The target was a STAS-like domain-containing protein from Pseudomonadota, possibly a single domain of it, and the binder was a 117-residue nanobody.

Target sequence: MNVGSISVTKQFSEYPAGRYRQDGKFSGEVFRDDLLAPSLKRHDVVEIDLDGAMGYGSSFLEEAFGGLVRKHHMDPKSLRKQLRFKSNDEPSLVDEIWVYIDDARA

Starting nanobody: EVQLVESGGGLVQTGGSLRLSCTASGSILSFLVIGWYRQVPGTQYELVAGISRRGKLKYEDSVKGRFTISRDNAKNTLYLQMNSLKPEDTGMYYCAGIHYDSGAISWGQGTQVTVSS

Modelled complex:
């Protein structure tokens, strides 16, 4: 089993914000395309540590995770097997992320 | 759109104190993170202190223990208490916030802080 890990604060930003690349270098599109999707393509499981950041806005999360389905055509059922989250600071983020992933198929 | 208006800047001697205020025209809780940034002429903007919607605090290392950020949600006002001021704290201080839903950034007009020797 090949396991990847991503720490948002250590590998991306303490202040993730914005939806598209035009919104800034720490936006959801940048995170998805530069870190998240490549890791999902190389690993059987990707563990994502969301702790330590100042917070996550809805457009960041929807673009980063819903965009896996919309832009990278990944299947939500497969993503449930592949993604693991650590979110002790704000446990409700995990439920919010899965709503965005599931809604992106619709 | 939510407007941010700063006040409280001025000239103060080394070791002195200032309190900056930033009043939002709408709900301050519409921001995911709101904080204070400063720019010394010829430099990049740097975050001085921030407070998240949940109340998580972040301070730039050089101001820890001297500056205190706080928020009054009922008055939609952000504060920065600046104690033990040093000449290197001199700069234009901006209130800025990242909107929760869009990720867009609102900026205030800035207030000048000048710390003399």
């Amino acid at each position: 089993m090949n396991v990847g890990s991503i720490s948002v604060t250590k590998q991306f930003s303490e202040y993730p914000a914005g939806r598209y690349r035009q919104d800034g270098k720490f936006s959801g599109e940048v995170f998805r395309d530069d870190l998240l999707a490549p890791s999902l393509k190389r690993h059987d499981v990707v563990e994502i540590d969301l702790d330590g950041a100042m917070g996550y806005g809805s457009s960041f999360l929807e673009e980063a995770f819903g965009g896996l389905v919309r832009k990278h055509h990944m299947d939500p059922k497969s993503l449930r097997k592949q993604l693991r989250f650590k979110s002790n600071d704000e446990p409700s983020l995990v439920d919010e992320i899965w709503v965005y992933i599931d809604d992106a198929r619709a | 759109e939510v407007q941010l208006v700063e006040s409280g800047g001025g000239l103060v001697q080394t070791g002195g104190s200032l309190r900056l205020s930033c009043t939002a025209s709408g709900s301050i809780l519409s921001f995911l993170v709101i904080g204070w940034y400063r720019q010394v002429p010829g430099t990049q903007y740097e975050l001085v202190a921030g407070i998240s919607r949940r109340g998580k605090l972040k301070y730039e290392d050089s101001v820890k223990g001297r500056f205190t950020i706080s928020r009054d949600n009922a008055k939609n006002t952000l504060y920065l208490q600046m104690n033990s001021l040093k000449p290197e704290d001199t700069g234009m201080y901006y209130c800025a916030g990242i909107h929760y839903d869009s990720g867009a950034i609102s900026w205030g007009q800035g207030t000048q802080v000048t710390v003399s020797s």

The target's site comprised loop segments around Y15, M54 and E90, together with helical residues including S58 and S59. The nanobody's CDR1 lay against target G55 and Y56, CDR2 flanked M54, and CDR3 hydrogen-bonded to S58 and S59. Numbering is sequential along each chain, with no antibody scheme, and all substitutions were in the nanobody. Structures and binding effects alike were computed, not measured.

## Design 1

With V to L at position 33 and G to D at 103, predicted affinity fell relative to the start. V33 had packed against target M54, while G103 grazed A17, G18 and S59. Both replacements added bulk, perhaps too much, and no reliable pose emerged.

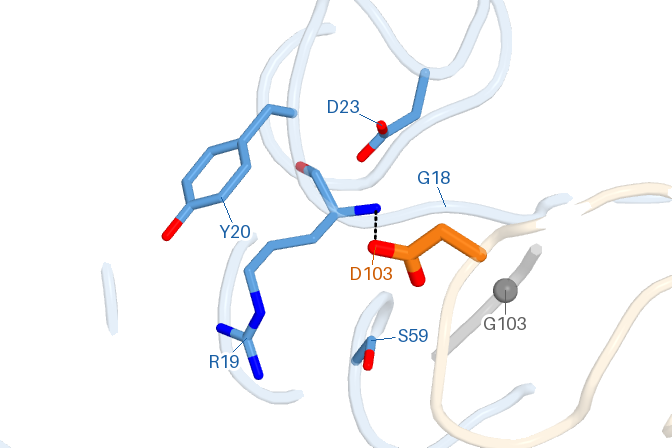
G to D at 103 near target G18, R19 and S59, with the old side chain gray, the new orange and target residues blue. Throughout, dashed lines are the polar contacts of just the one model drawn; the discussion ignores those that don't recur across predictions.

## Design 2

I to F at position 51 and L to I at 57 were predicted to be damaging. Both original CDR2 residues had only brushed target M54, so their contacts did not explain why the binding mode became uncertain.

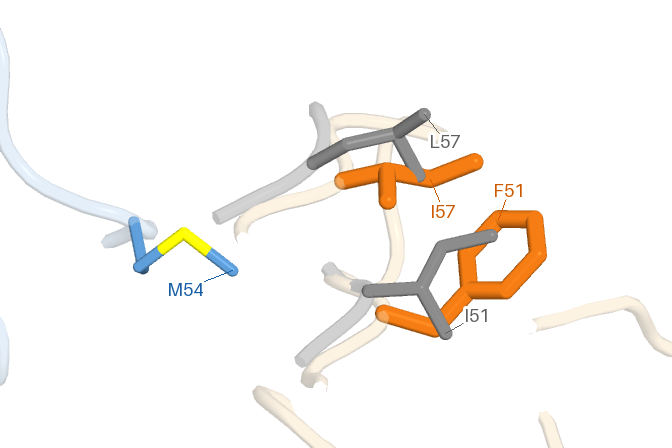
I to F at 51 and L to I at 57, with target M54.

## Design 3

L to T at position 32 with S to L at 102 was inferior by the score. L32 had rested on target G55 and Y56, and the backbone of S102 had hydrogen-bonded to S59. The variant had no dependable pose, possibly because threonine offered less nonpolar surface or leucine crowded CDR3.

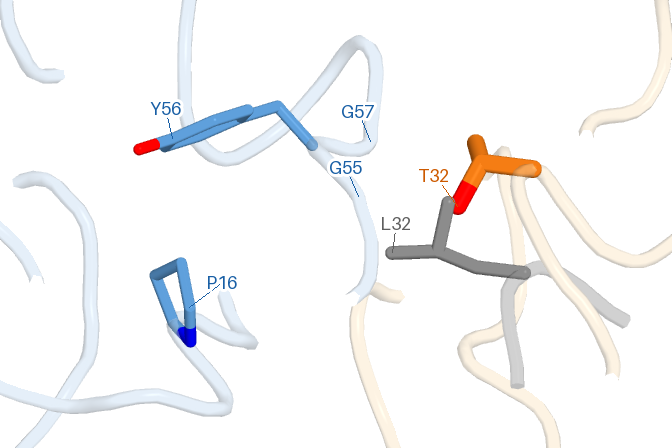
L to T at 32 near target G55 and Y56.

## Design 4

L to N at position 32 and R to G at 54 were predicted to destabilize the complex, which could not be modelled with confidence. Asparagine put a polar amide where leucine had met target G55 and Y56, and glycine removed the side chain lying against E90. Either could have cost packing.

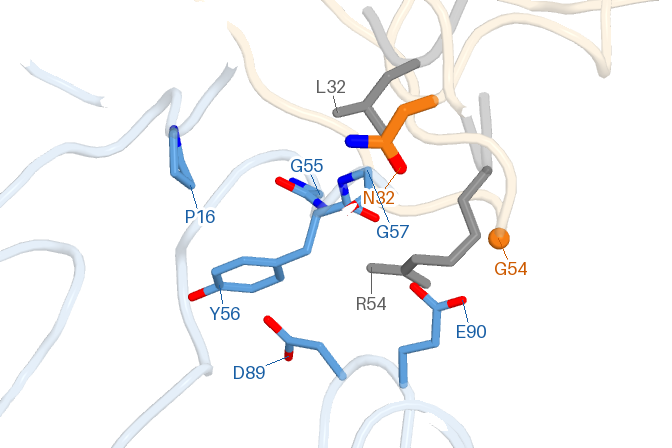
L to N at 32 and R to G at 54, with target G55, Y56 and E90.

## Design 5

Predicted affinity dropped with L to F at position 32, I to V at 51 and G to D at 103. Phenylalanine kept position 32 hydrophobic but may have been too large beside target G55 and Y56. With aspartate again at 103 and no trustworthy pose, the cause stayed open.

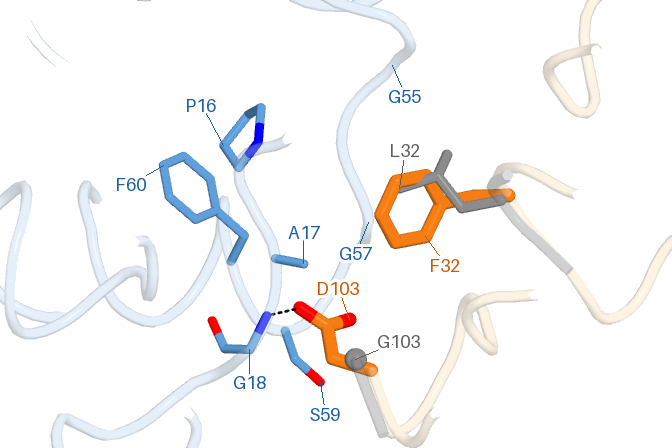
L to F at 32 and G to D at 103, with target A17, G55 and S59.

## Design 6

S to N at position 52 and S to T at 102 were predicted to be advantageous, and this design became the current lead. N52 kept serine's packing on target M54 and added a hydrogen bond to its backbone. T102 retained the backbone hydrogen bond to S59, and nanobody I98 gained contact with target Y15. The two substitutions' contributions could not be separated.

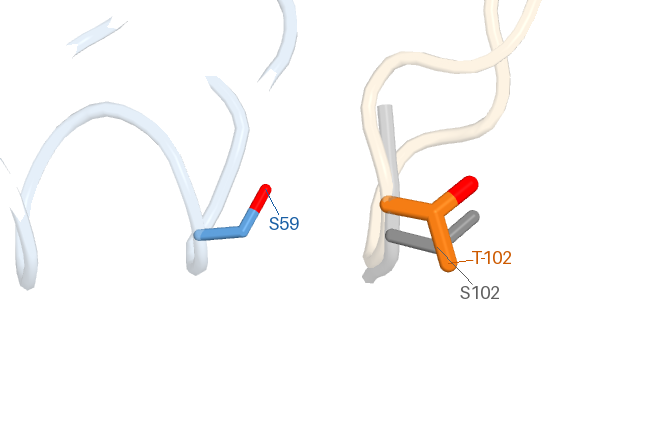
S to T at 102 beside target S59.

## Design 7

K to D at position 56 with K to S at 58 scored as inferior to the current lead, and its placement was unresolved. In the lead, both lysines packed on target M54, with K56 forming a salt bridge to D89 and K58 to E14. Shortening both and bringing a negative charge near D89 plausibly explained the loss.

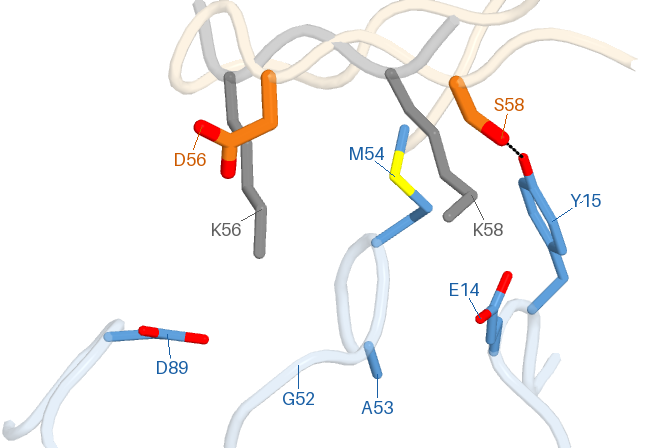
K to D at 56 and K to S at 58, with target E14, M54 and D89.

## Design 8

G to R at position 50, K to W at 56 and T to S at 102 sent predicted affinity sharply down, leaving no credible pose. G50 had lightly touched target M54 and K56 had packed on it, so two bulky replacements may have crowded that methionine. S102 merely restored the starting residue.

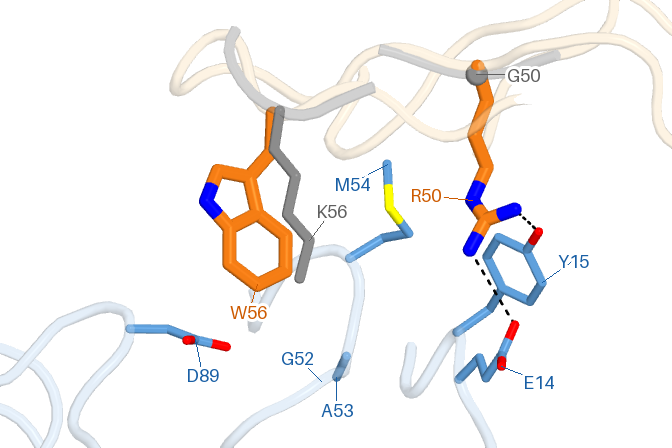
G to R at 50 and K to W at 56, with target M54 and D89.

## Design 9

R to I at position 54 and K to M at 56 were predicted to be tolerated, with essentially no change, so the lead stood. The salt bridges to target E90 and D89 disappeared, but I54 packed on E90 and M56 on D89. Nonpolar contact apparently sufficed, perhaps because exposed salt bridges often contribute little in water.

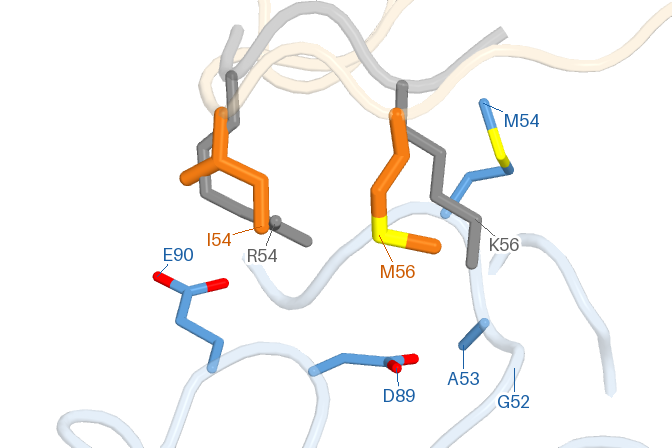
R to I at 54 and K to M at 56, with target D89 and E90.

## Design 10

K to H at position 56 with I to R at 98 was predicted to be severely damaging. Histidine lacked the flexible chain with which lysine had reached target M54 and D89, and arginine put a charge where I98 had packed on Y15 and A17. Either might have caused the failure to settle on a pose.

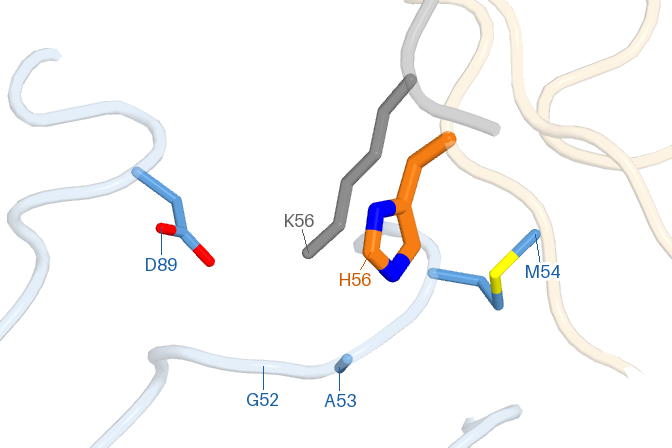
K to H at 56 near target M54 and D89.

## Design 11

V to A at position 33, N to Y at 52 and K to R at 56 proved far inferior by the score, with no well-defined complex. All three original residues had contacted target M54, and V33 also met Y15. Arginine preserved the charge, but shrinking one neighbour of M54 while enlarging two may have spoiled the fit.

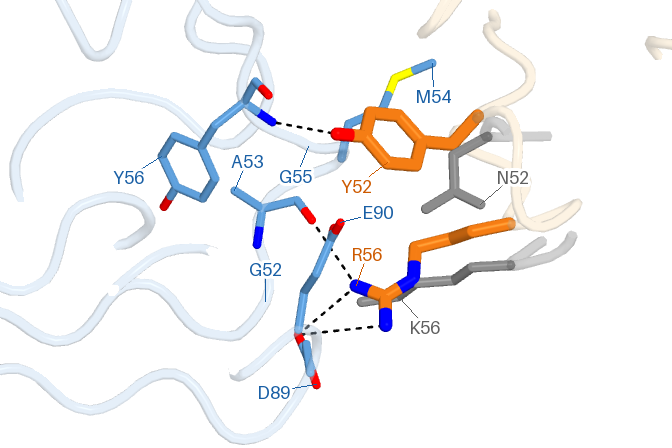
N to Y at 52 and K to R at 56, with target M54 and D89.

## Design 12

R to N at position 54 and G to A at 103 were predicted to destabilize the complex greatly, and the pose was uncertain. Losing the salt bridge to target E90 had been tolerated in design 9. The likelier problems were lost packing at 54, or even a methyl group at 103, near target A17, G18 and S59.

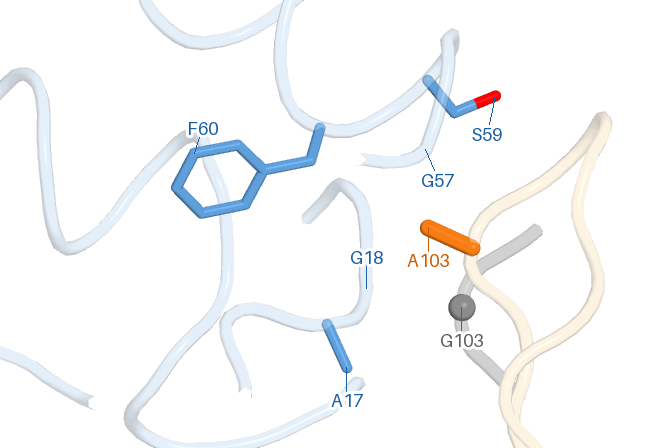
G to A at 103 near target A17, G18 and S59.

## Design 13

Predicted affinity fell steeply with K to M at position 58, Y to H at 100 and D to N at 101. Methionine could not keep the salt bridge to target E14. Y100 had packed on G57 and S58, and the backbones at 100 and 101 had hydrogen-bonded to S58 and S59. New side chains might have shifted that loop, but no reliable structure was available to check.

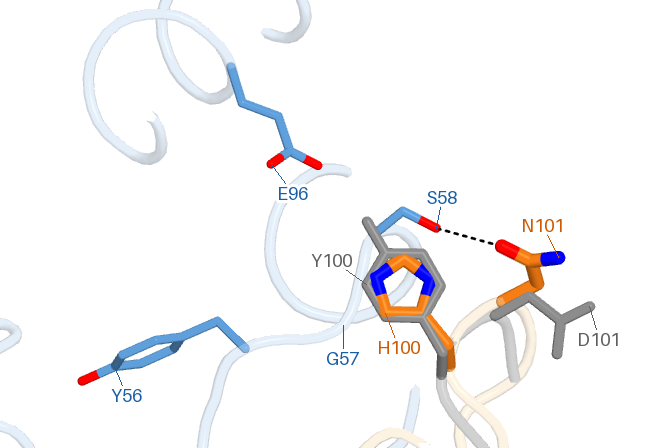
Y to H at 100 and D to N at 101, with target G57, S58 and E96.

## Design 14

G to F at position 50, K to D at 56 and G to I at 103 were predicted to be highly damaging, yielding no convincing pose. Large side chains replaced glycines close to target M54 and S59, and aspartate replaced the lysine paired with D89. Crowding and repulsion were both plausible.

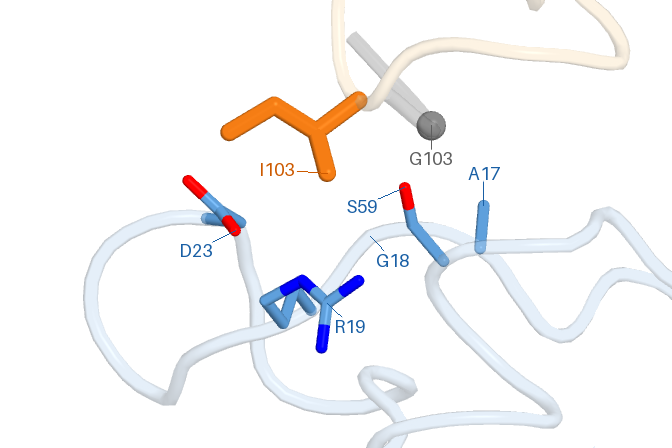
G to I at 103 near target A17, G18 and S59.

## Design 15

With L to V at position 32, R to I at 54 and K to M at 56, predicted affinity rose, and this design replaced the current lead. V32 still packed on target G55 and Y56. In place of the salt bridges, I54 lay against D89 and E90, and M56 against G52 and D89. Design 9 differed only at position 32, so valine accounted for the gain in this background, perhaps by allowing a closer fit.

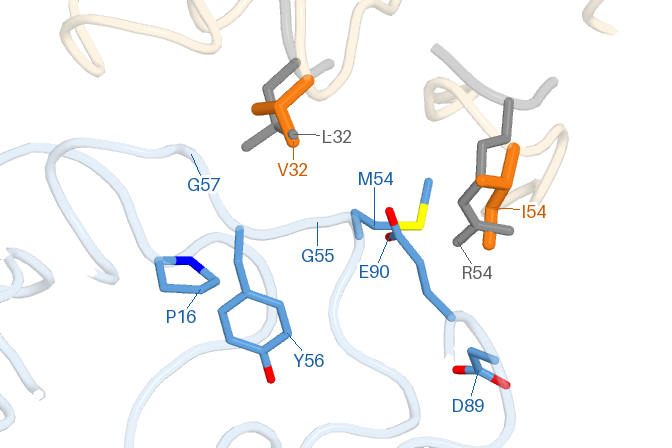
L to V at 32 and R to I at 54, with target G55, Y56, D89 and E90.

## Design 16

V to T at position 32, V to Y at 33 and I to S at 54 made a design far inferior by the score, with no clear binding mode. Hydroxyl-bearing residues replaced nonpolar contacts with target G55 and Y56, and with D89 and E90. Tyrosine may also have overfilled the space beside Y15 and M54.

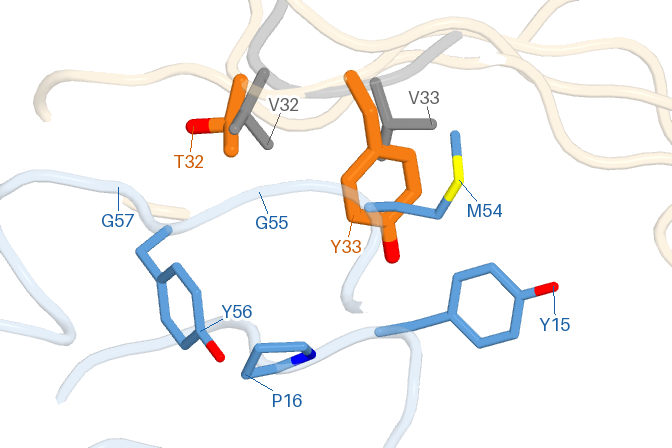
V to T at 32 and V to Y at 33, with target Y15, M54 and Y56.

## Design 17

N to S at position 52 and K to R at 58 were predicted to stabilize the complex, making this the current lead. S52 gave up the hydrogen bond to target M54 but still packed on it. R58 kept the E14 salt bridge and M54 packing, while its guanidinium, with more donors than lysine offers, could account for a new hydrogen bond to the backbone of target G52. Nanobody D101 also gained a backbone-to-backbone hydrogen bond with S59. Neither substitution was tested alone.

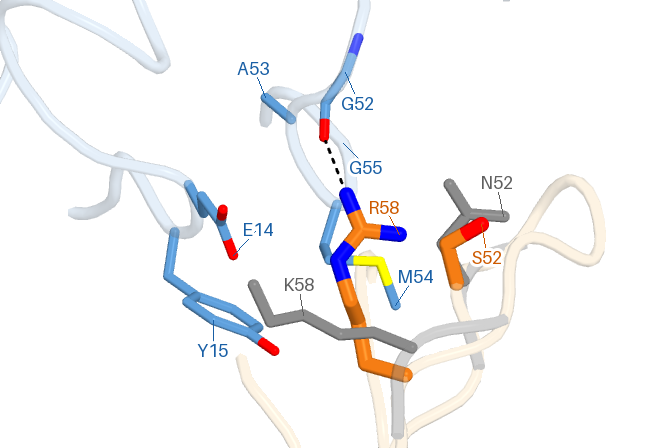
N to S at 52 and K to R at 58, with target E14, G52 and M54.

## The final design

Design 17 was the best overall, carrying V32, I54, M56, R58 and T102 as its changes from the start. Its predicted binding was far better than the starting nanobody's, and its modelled interface was moderately confident.

Final sequence: EVQLVESGGGLVQTGGSLRLSCTASGSILSFVVIGWYRQVPGTQYELVAGISRIGMLRYEDSVKGRFTISRDNAKNTLYLQMNSLKPEDTGMYYCAGIHYDTGAISWGQGTQVTVSS

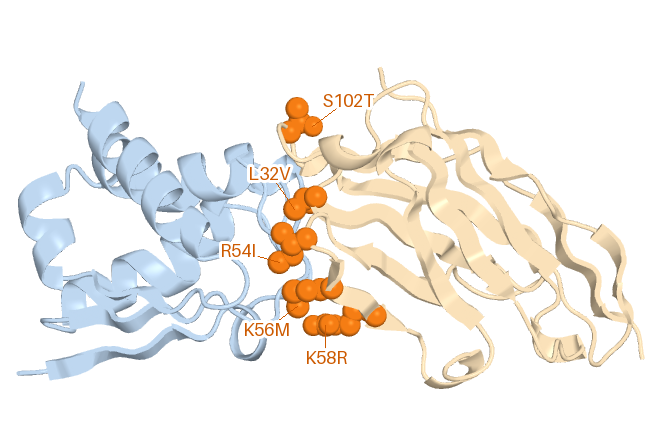
The final complex, with the target pale blue, the nanobody pale orange and side chains differing from the start as orange spheres.

## What the predictions favored

The predictions favored enclosing target M54 with nanobody V33, a small polar residue at 52 and a long cation at 58 that also reached E14. They favored compact, nonpolar valine at 32 against target G55 and Y56, and retained I98 against A17. Facing target D89 and E90, hydrophobic I54 and M56 served without positive charge. In CDR3, Y100, D101 and T102 held S58 and S59 largely through backbone hydrogen bonds, with Y100 also bonding to E96.

The changes to avoid, judged only from combined substitutions, were any side chain at G103, bulk at 33 or 50, polar or aromatic residues at 32, small residues at 54, acidic or aromatic residues at 56, a charge at 98 and loss of the charge at 58.